# Substitutions in an antibody Fv against amicyanin

The starting design was an antibody Fv whose heavy chain (HC) and light chain (LC) both rested against amicyanin from Rhodanobacter. All structures and binding effects described here were computed, not measured.

Target sequence: MKKTMTLPNIRRYGMSCMTACLWLLSATFSVQASTPTQGVDISKMAFRPGDMTVKPGTKVTWTNRDQIPHTVTSKDKGGVLTSQGLDTGDSYSYTFTQPGDYVYFCTVHPFMIGVVHVRK

Starting design: VH: QVQLVQSGGGLVQPGGSLRVSCAASGFTLDDYVMDWVRQAPGKGFEWVGRSISYDDESTTEYAASVRGRFTISRHTSEDLLYLELNTVKTEDTAVYFCARGSFYNFGKDYPPNYSGIWGQGTMVTVSS VL: DIQMTQSPSSVSASVGDRVIITCRASQGIVYLLAWYQQKPGRAPRLLIYDADNLQSGVPSRFSGRGSGTEFTLTINSLQPEDFATYYCQQYLRTPWTFGGGTKVEIK

Structure prediction before any mutation:
Amino acid sequence: MKKTMTLPNIRRYGMSCMTACLWLLSATFSVQASTPTQGVDISKMAFRPGDMTVKPGTKVTWTNRDQIPHTVTSKDKGGVLTSQGLDTGDSYSYTFTQPGDYVYFCTVHPFMIGVVHVRK
Amino acid sequence: QVQLVQSGGGLVQPGGSLRVSCAASGFTLDDYVMDWVRQAPGKGFEWVGRSISYDDESTTEYAASVRGRFTISRHTSEDLLYLELNTVKTEDTAVYFCARGSFYNFGKDYPPNYSGIWGQGTMVTVSS
Amino acid sequence: DIQMTQSPSSVSASVGDRVIITCRASQGIVYLLAWYQQKPGRAPRLLIYDADNLQSGVPSRFSGRGSGTEFTLTINSLQPEDFATYYCQQYLRTPWTFGGGTKVEIK
Repeated sequence: MKKTMTLPNIRRYGMSCMTACLWLLSATFSVQASTPTQGVDISKMAFRPGDMTVKPGTKVTWTNRDQIPHTVTSKDKGGVLTSQGLDTGDSYSYTFTQPGDYVYFCTVHPFMIGVVHVRK
Repeated sequence: QVQLVQSGGGLVQPGGSLRVSCAASGFTLDDYVMDWVRQAPGKGFEWVGRSISYDDESTTEYAASVRGRFTISRHTSEDLLYLELNTVKTEDTAVYFCARGSFYNFGKDYPPNYSGIWGQGTMVTVSS
Repeated sequence: DIQMTQSPSSVSASVGDRVIITCRASQGIVYLLAWYQQKPGRAPRLLIYDADNLQSGVPSRFSGRGSGTEFTLTINSLQPEDFATYYCQQYLRTPWTFGGGTKVEIK
């Protein structure tokens, strides 16, 4: 593949310097910090893992691998986990910022229980 | 009004088979997870297994001590739960209880895991 | 599997006494613990669910406390009908596991 870069007018110090600075600034602006992440599979009528410990700031993602719908819903009234119905392949995420124990269940299959422990 | 009435049980020789039955009254069996729990004479409780019924299918889970030897099944139109004990051992001697676990349907509220509805117990004695 | 350790194994007490029974889980179960009462030849009776909620029809002299791995059942002012064996049970994950029991006997 023949690619020819023509830089006849950019070889002047003023133009080359501004072009190089713009290139470097563009490269530096693409850096982003990633959020810690953990996954839970919903399969065979269970949360897998059903018991996990994460640090504050961790994003947890539940993915339904079953052929039937599920939810991720806090057991305690007013709790923070409130997914919609999750069809096969659907995901629900929540980022835990406050330490504590978060018991949740599936509203479709309430015998399905899970826990996220948030510890420093 | 809500109750579980058990029948069956008795004496069986090692290697033999026996069936224990549990009849639901005052509720629909198919709406609930059902458990079998046993208590050897003078001992505490050991969970045996559970039956989960969903739509026209069911799944079961067994304790390691009975897996492959015991079978839990339902006759849902009659509100009956069965425990079939096969290839029994002397260690299977116990009072067997059926218990109503969590209900499951498309309700929004968290159902009680504390219903506390137990059958009266059925003695199974495995002896030569 | 989650192991449940219960103590004491027995207690001798008089009517009117306060009795405290302790249950320890081998790993955290948050509050997913029940207490049962059992009399000889009978099915267990549910007393407490979710560690500290009194089952309907159970006298208020029974109470539960705890979370995580340490739980207690308290009987305030023991009555003649309270002489029985008491069991804890976890229900976070199968297999359901029970404490070894605490026999409350008349002194």

Numbering is sequential along each chain. Antibody residues are marked HC or LC, and all other numbered residues belong to the target.

The HC made mostly nonpolar contacts. HC Val33 and HC Ile52 lay against Phe111, and HC Tyr54 against Ile68 and His109. In the CDR-H3 loop, HC Phe106 met Val108, HC Tyr110 met Lys75 and Phe105, and HC Pro111 met Pro110.

The LC combined packing with polar pairing. LC Val30 covered Asp101, Val103 and Val115, and LC Leu92 also touched Val115. LC Tyr31 lay across Lys75, Asp76 and Val103, hydrogen-bonding to Asp76. Salt bridges joined LC Asp50 to Lys75 and LC Arg93 to Asp51.

## Variant 1: HC Tyr110 to Phe, LC Val30 to Thr, LC Tyr31 to His

These substitutions were expected to reduce affinity relative to the start. The variant could not be placed reliably, so its contacts were unknown. Threonine's added polarity near the target's valines, or histidine's shorter reach toward Asp76, may have contributed.

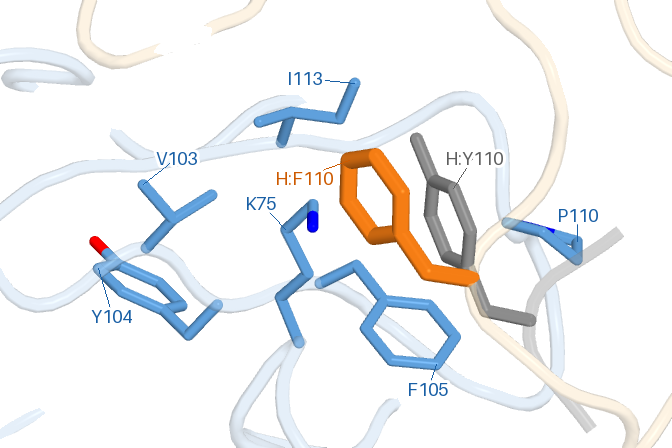
HC Tyr110 to Phe near target Lys75, Phe105 and Pro110, with the old side chain gray, the new one orange and target residues blue. Here and below, any dashes link polar atoms that lie close in one sampled model; the text follows the consensus of the predictions, so the two can differ.

## Variant 2: HC Asn105 to Ile, LC Leu32 to Phe, LC Arg93 to Val

Predicted affinity fell sharply, and no dependable pose emerged. Valine could not replace the salt bridge from LC Arg93 to Asp51, while phenylalanine added bulk where LC Leu32 had grazed Lys75, Val103 and Ile113. HC Asn105 had no stable contact to lose.

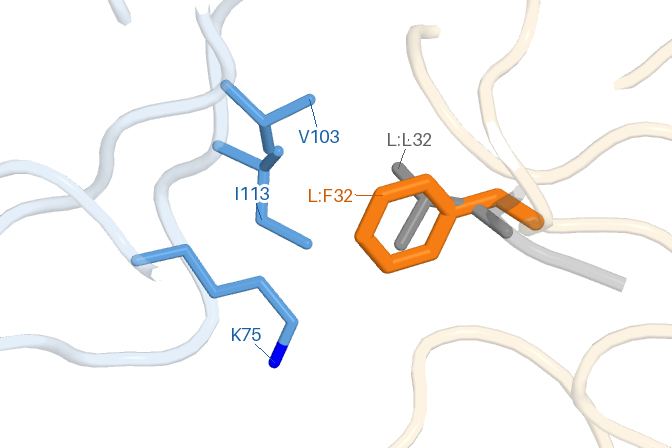
LC Leu32 to Phe beside target Lys75, Val103 and Ile113.

## Variant 3: HC Asn105 to Ala, HC Phe106 to Leu, HC Tyr110 to His

This set was predicted to be harmless, but offered no gain and was not kept. HC Leu106 lost Val108, and HC His110 only brushed Pro110, leaving Lys75 and Phe105. The original aromatic contacts therefore seemed dispensable.

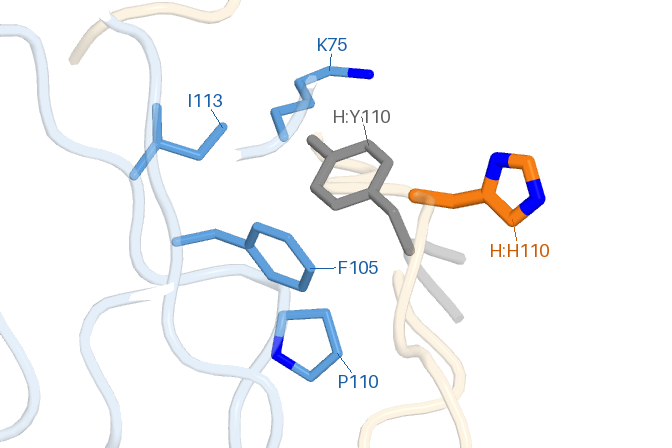
HC Tyr110 to His near target Lys75, Phe105 and Pro110.

## Variant 4: HC Tyr110 to Gln, LC Leu32 to Ser, LC Arg93 to Tyr

The combination was expected to hurt binding badly. Its pose was uncertain, but the positive charge facing Asp51 was gone again. That was a plausible cause, though the other substitutions could have shared responsibility.

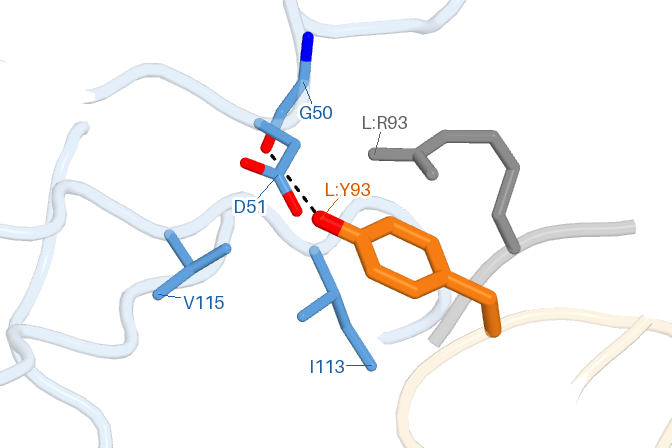
LC Arg93 to Tyr near target Asp51, Ile113 and Val115.

## Variant 5: HC Phe103 to Leu, HC Gly107 to Asn, HC Pro111 to Leu

Predicted affinity held about level, and the start remained the working design. HC Leu111 only skimmed Pro110, where proline had packed, and the other two positions gained nothing. That packing apparently mattered little.

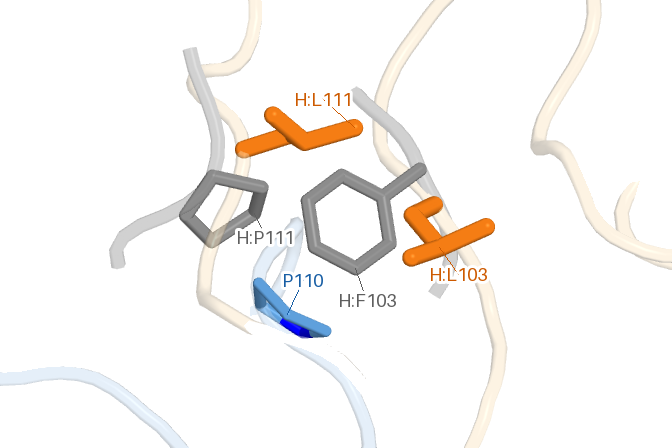
HC Pro111 to Leu and HC Phe103 to Leu beside target Pro110.

## Variant 6: HC Asn113 to Leu, LC Val30 to Tyr, LC Asp50 to Asn

This variant was predicted to diminish binding greatly. With no trustworthy pose, the causes could only be inferred: LC Asn50 lacked the charge that had paired with Lys75, and LC Tyr30 may have been too large for the valine's site.

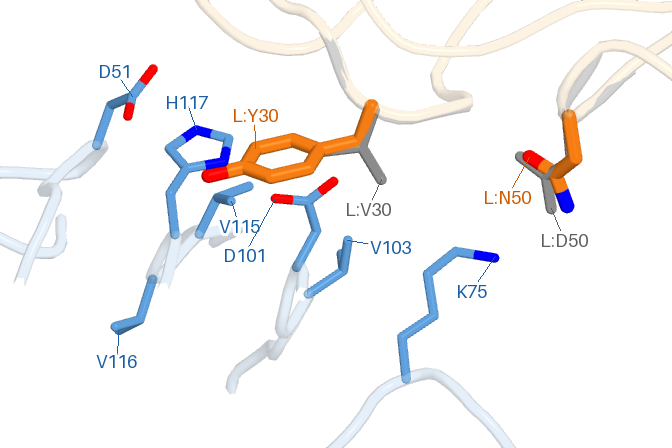
LC Val30 to Tyr and LC Asp50 to Asn, laid onto the earlier pose, near target Lys75, Asp101, Val103 and Val115.

## Variant 7: LC Leu32 to Tyr

Alone, this substitution was expected to reduce affinity severely. The leucine had only lightly touched Lys75, Val103 and Ile113, yet tyrosine left the complex without a reliable pose. Together with variant 2, this suggested too little room for an aromatic ring.

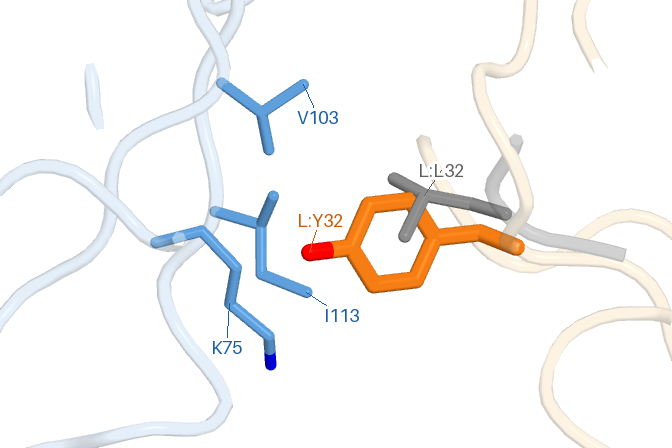
LC Leu32 to Tyr beside target Lys75, Val103 and Ile113.

## Variant 8: HC Val33 to Pro, HC Lys108 to Asp, HC Asn113 to Val

Predicted affinity rose greatly, and this became the working design. HC Pro33 kept the contact with Phe111, and HC Ile52 newly reached Met45, a good nonpolar match. Neither HC Asp108 nor HC Val113 held a stable contact. These modest differences did not fully explain the gain, and no substitution could be credited alone.

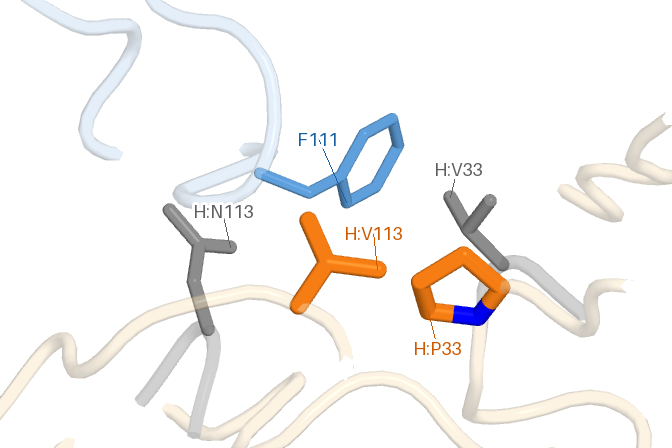
HC Asn113 to Val and HC Val33 to Pro with target Phe111, the old binder laid onto the new pose.

## Variant 9: HC Tyr110 to Met, LC Val30 to Ile, LC Leu92 to Ile

Against the new working design, this set was predicted to be very harmful. The pose shifted, and LC Ile92 kept Val115 but lost Asp51. Meanwhile HC Met110 added Lys75, and LC Ile30 added Val115 and His117. Extra contacts evidently did not ensure a better fit.

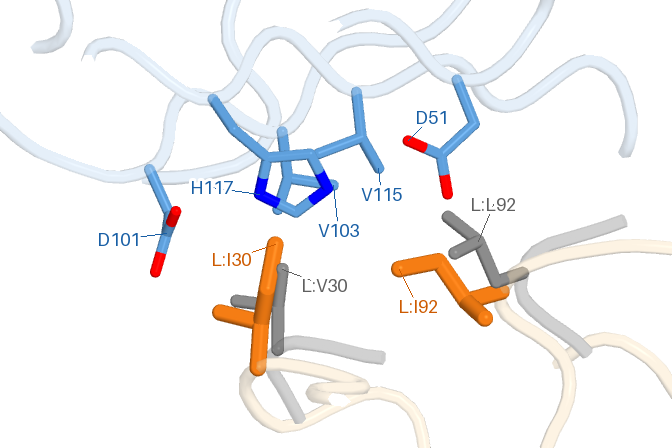
LC Val30 to Ile and LC Leu92 to Ile near target Asp51, Val103, Val115 and His117.

## Variant 10: HC Glu57 to Leu, HC Tyr110 to Gly, LC Tyr91 to Thr

These substitutions were expected to enhance affinity, and all were carried forward. HC Gly110 gave up Phe105, which HC Pro112 now met instead, perhaps because glycine let the loop settle differently. HC Leu57 just reached Ile68, while LC Thr91, like the tyrosine, had no lasting contact. Their contributions could not be separated.

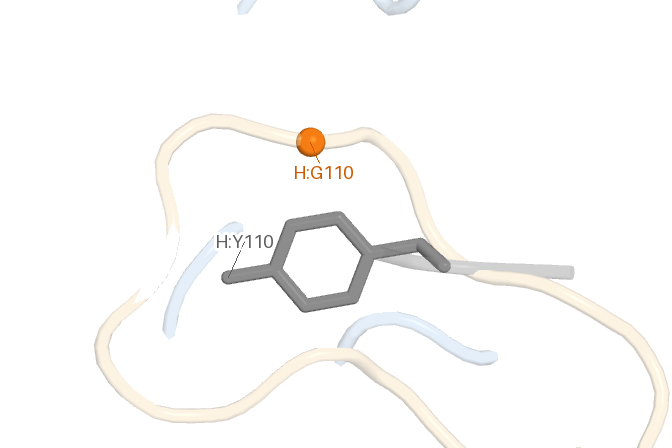
HC Tyr110 to Gly, the old binder laid onto the new pose, with no target residue close enough to draw.

## Variant 11: HC Ile52 to Val, HC Tyr104 to Ser, LC Tyr31 to Ile

A steep fall in predicted affinity followed. HC Val52 retained Met45 and Phe111, but HC Ser104 lost Pro110, and LC Ile31 lost Val103 and the hydrogen bond to Asp76. Packing by LC Val30, LC Leu32 and HC Pro112 also receded. These losses probably outweighed a new contact between HC Thr59 and Lys44.

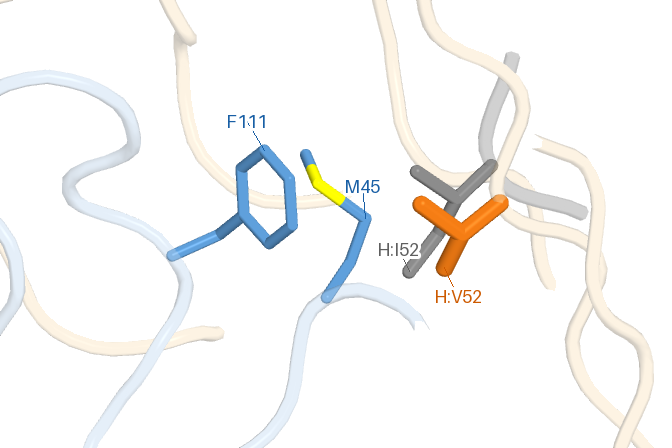
HC Ile52 to Val beside target Met45 and Phe111.

## Variant 12: LC Tyr31 to Leu

This single change was predicted to diminish binding sharply. Leucine kept none of the tyrosine's contacts with Lys75, Asp76 and Val103. The pose also moved, rearranging HC contacts around Met45 and Phe111. The tyrosine's ring and hydroxyl thus appeared to help position the whole Fv.

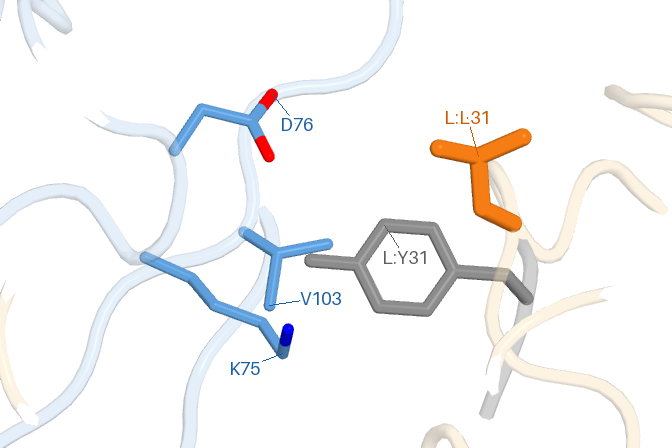
LC Tyr31 to Leu near target Lys75, Asp76 and Val103.

## Variant 13: HC Pro111 to Arg, LC Val30 to Leu, LC Tyr31 to Phe

Together these were expected to hurt binding greatly, and the pose was unresolved. LC Phe31 kept a ring but lacked the hydroxyl for Asp76. HC Arg111 brought positive charge where proline had touched Lys75, and LC Leu30 added bulk. Any of these could have mattered.

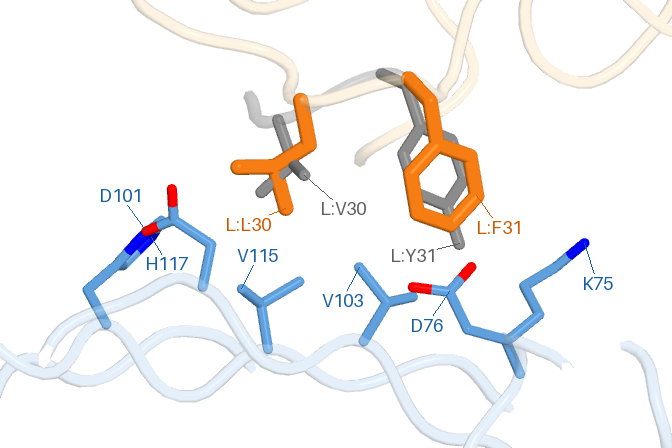
LC Val30 to Leu and LC Tyr31 to Phe near target Lys75, Asp76, Val103 and Val115.

## Variant 14: HC Ile52 to Val, HC Pro112 to Val, LC Arg93 to Val

Predicted affinity fell far below that of the working design. HC Val52 again held its contacts, and HC Thr59 reached Lys44. The likelier causes lay elsewhere: HC Val112 lost Phe105 and Pro110, and LC Val93 lost the salt bridge to Asp51.

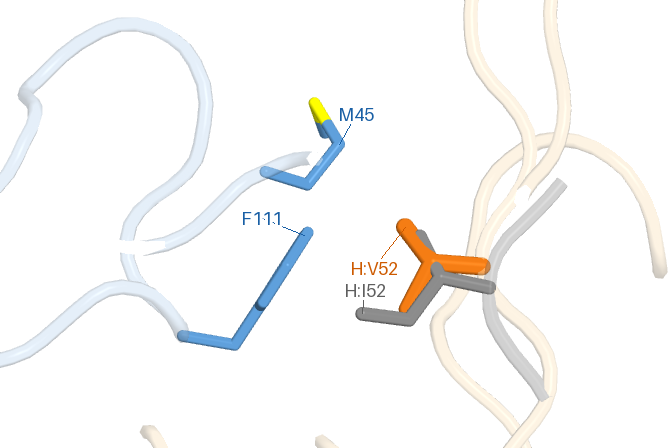
HC Ile52 to Val with target Met45 and Phe111.

## Variant 15: HC Ile52 to Met, LC Gly28 to Gln, LC Tyr31 to Val

This combination was predicted to be strongly harmful. LC Gln28 gained a hydrogen bond to Asp101 and packing against His117, and CDR-H3 found new contacts. These apparently could not compensate for LC Val31 leaving the target and HC Met52 losing Met45.

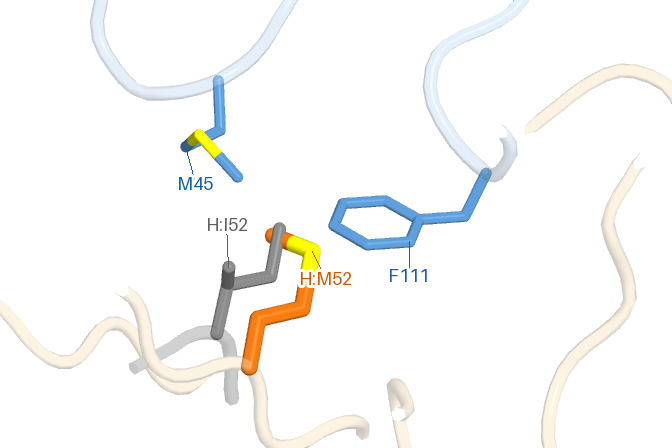
HC Ile52 to Met near target Met45 and Phe111.

## Variant 16: LC Asp52 to Ser

Predicted binding was essentially unchanged, and the substitution was not kept. Neither side chain engaged the target steadily, which probably explained why this charge was expendable.

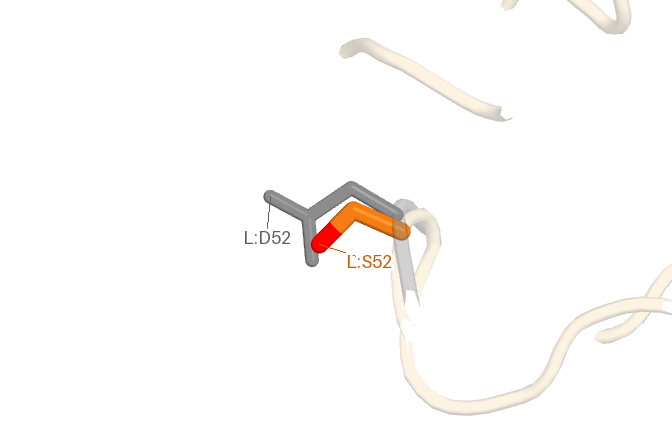
LC Asp52 to Ser, with no target residue close enough to draw.

## Variant 17: HC Tyr54 to Met

This substitution was predicted to boost binding and was adopted. The tyrosine had touched Met45, Ile68 and His109, whereas methionine settled against Phe111. Neighboring HC Asp55 now met Ile68 and hydrogen-bonded to His109. The slimmer, flexible side chain may have suited the Phe111 ring while making room for the aspartate.

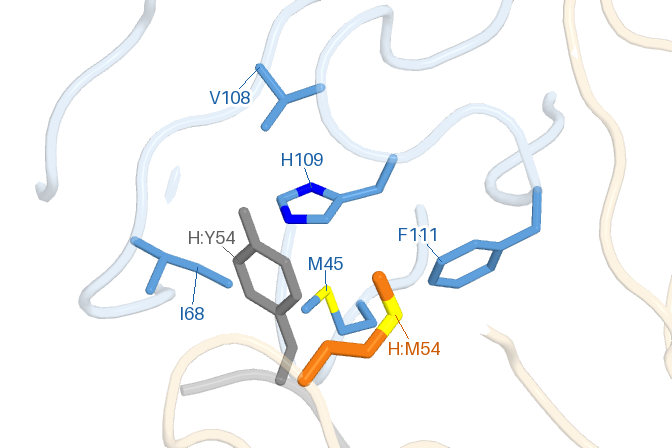
HC Tyr54 to Met near target Met45, Ile68, His109 and Phe111.

## The resulting design

Variant 17 was the best overall, with a confidently modelled interface and predicted binding far better than the start. It carried HC Val33 to Pro, HC Tyr54 to Met, HC Glu57 to Leu, HC Lys108 to Asp, HC Tyr110 to Gly, HC Asn113 to Val and LC Tyr91 to Thr.

Final design: VH: QVQLVQSGGGLVQPGGSLRVSCAASGFTLDDYPMDWVRQAPGKGFEWVGRSISMDDLSTTEYAASVRGRFTISRHTSEDLLYLELNTVKTEDTAVYFCARGSFYNFGDDGPPVYSGIWGQGTMVTVSS VL: DIQMTQSPSSVSASVGDRVIITCRASQGIVYLLAWYQQKPGRAPRLLIYDADNLQSGVPSRFSGRGSGTEFTLTINSLQPEDFATYYCQQTLRTPWTFGGGTKVEIK

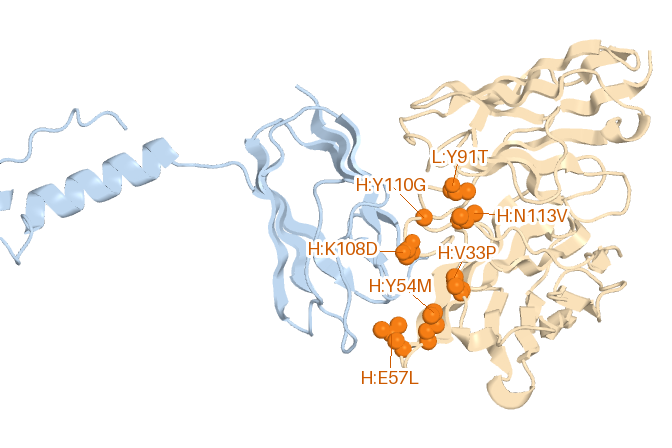
The final complex, with the target pale blue, the binder pale orange and side chains that differ from the start as orange spheres.

## What this target wants from a binder

On the LC, the predictions favored keeping the original contacts. The clearest case was LC Tyr31, which offered a ring to Val103 and a hydrogen bond to Asp76. Negative LC Asp50 opposite Lys75 and positive LC Arg93 opposite Asp51 also seemed valuable, though neither was changed alone. The target's valines were best served by aliphatic LC Val30, LC Leu32 and LC Leu92.

On the HC, the predictions favored nonpolar coverage of Phe111, Met45 and Ile68, shared among HC Pro33, HC Ile52, HC Met54, HC Leu57 and HC Phe103. HC Asp55 supplied a polar partner for His109. In the favored CDR-H3, which carried HC Gly110, HC Pro112 lay against Phe105 and Pro110 and made a backbone hydrogen bond to Lys75.

The predictions argued against replacing LC Tyr31 or putting an aromatic ring in place of LC Leu32. Less directly, they also disfavored enlarging LC Val30, replacing HC Pro112 or removing either salt bridge.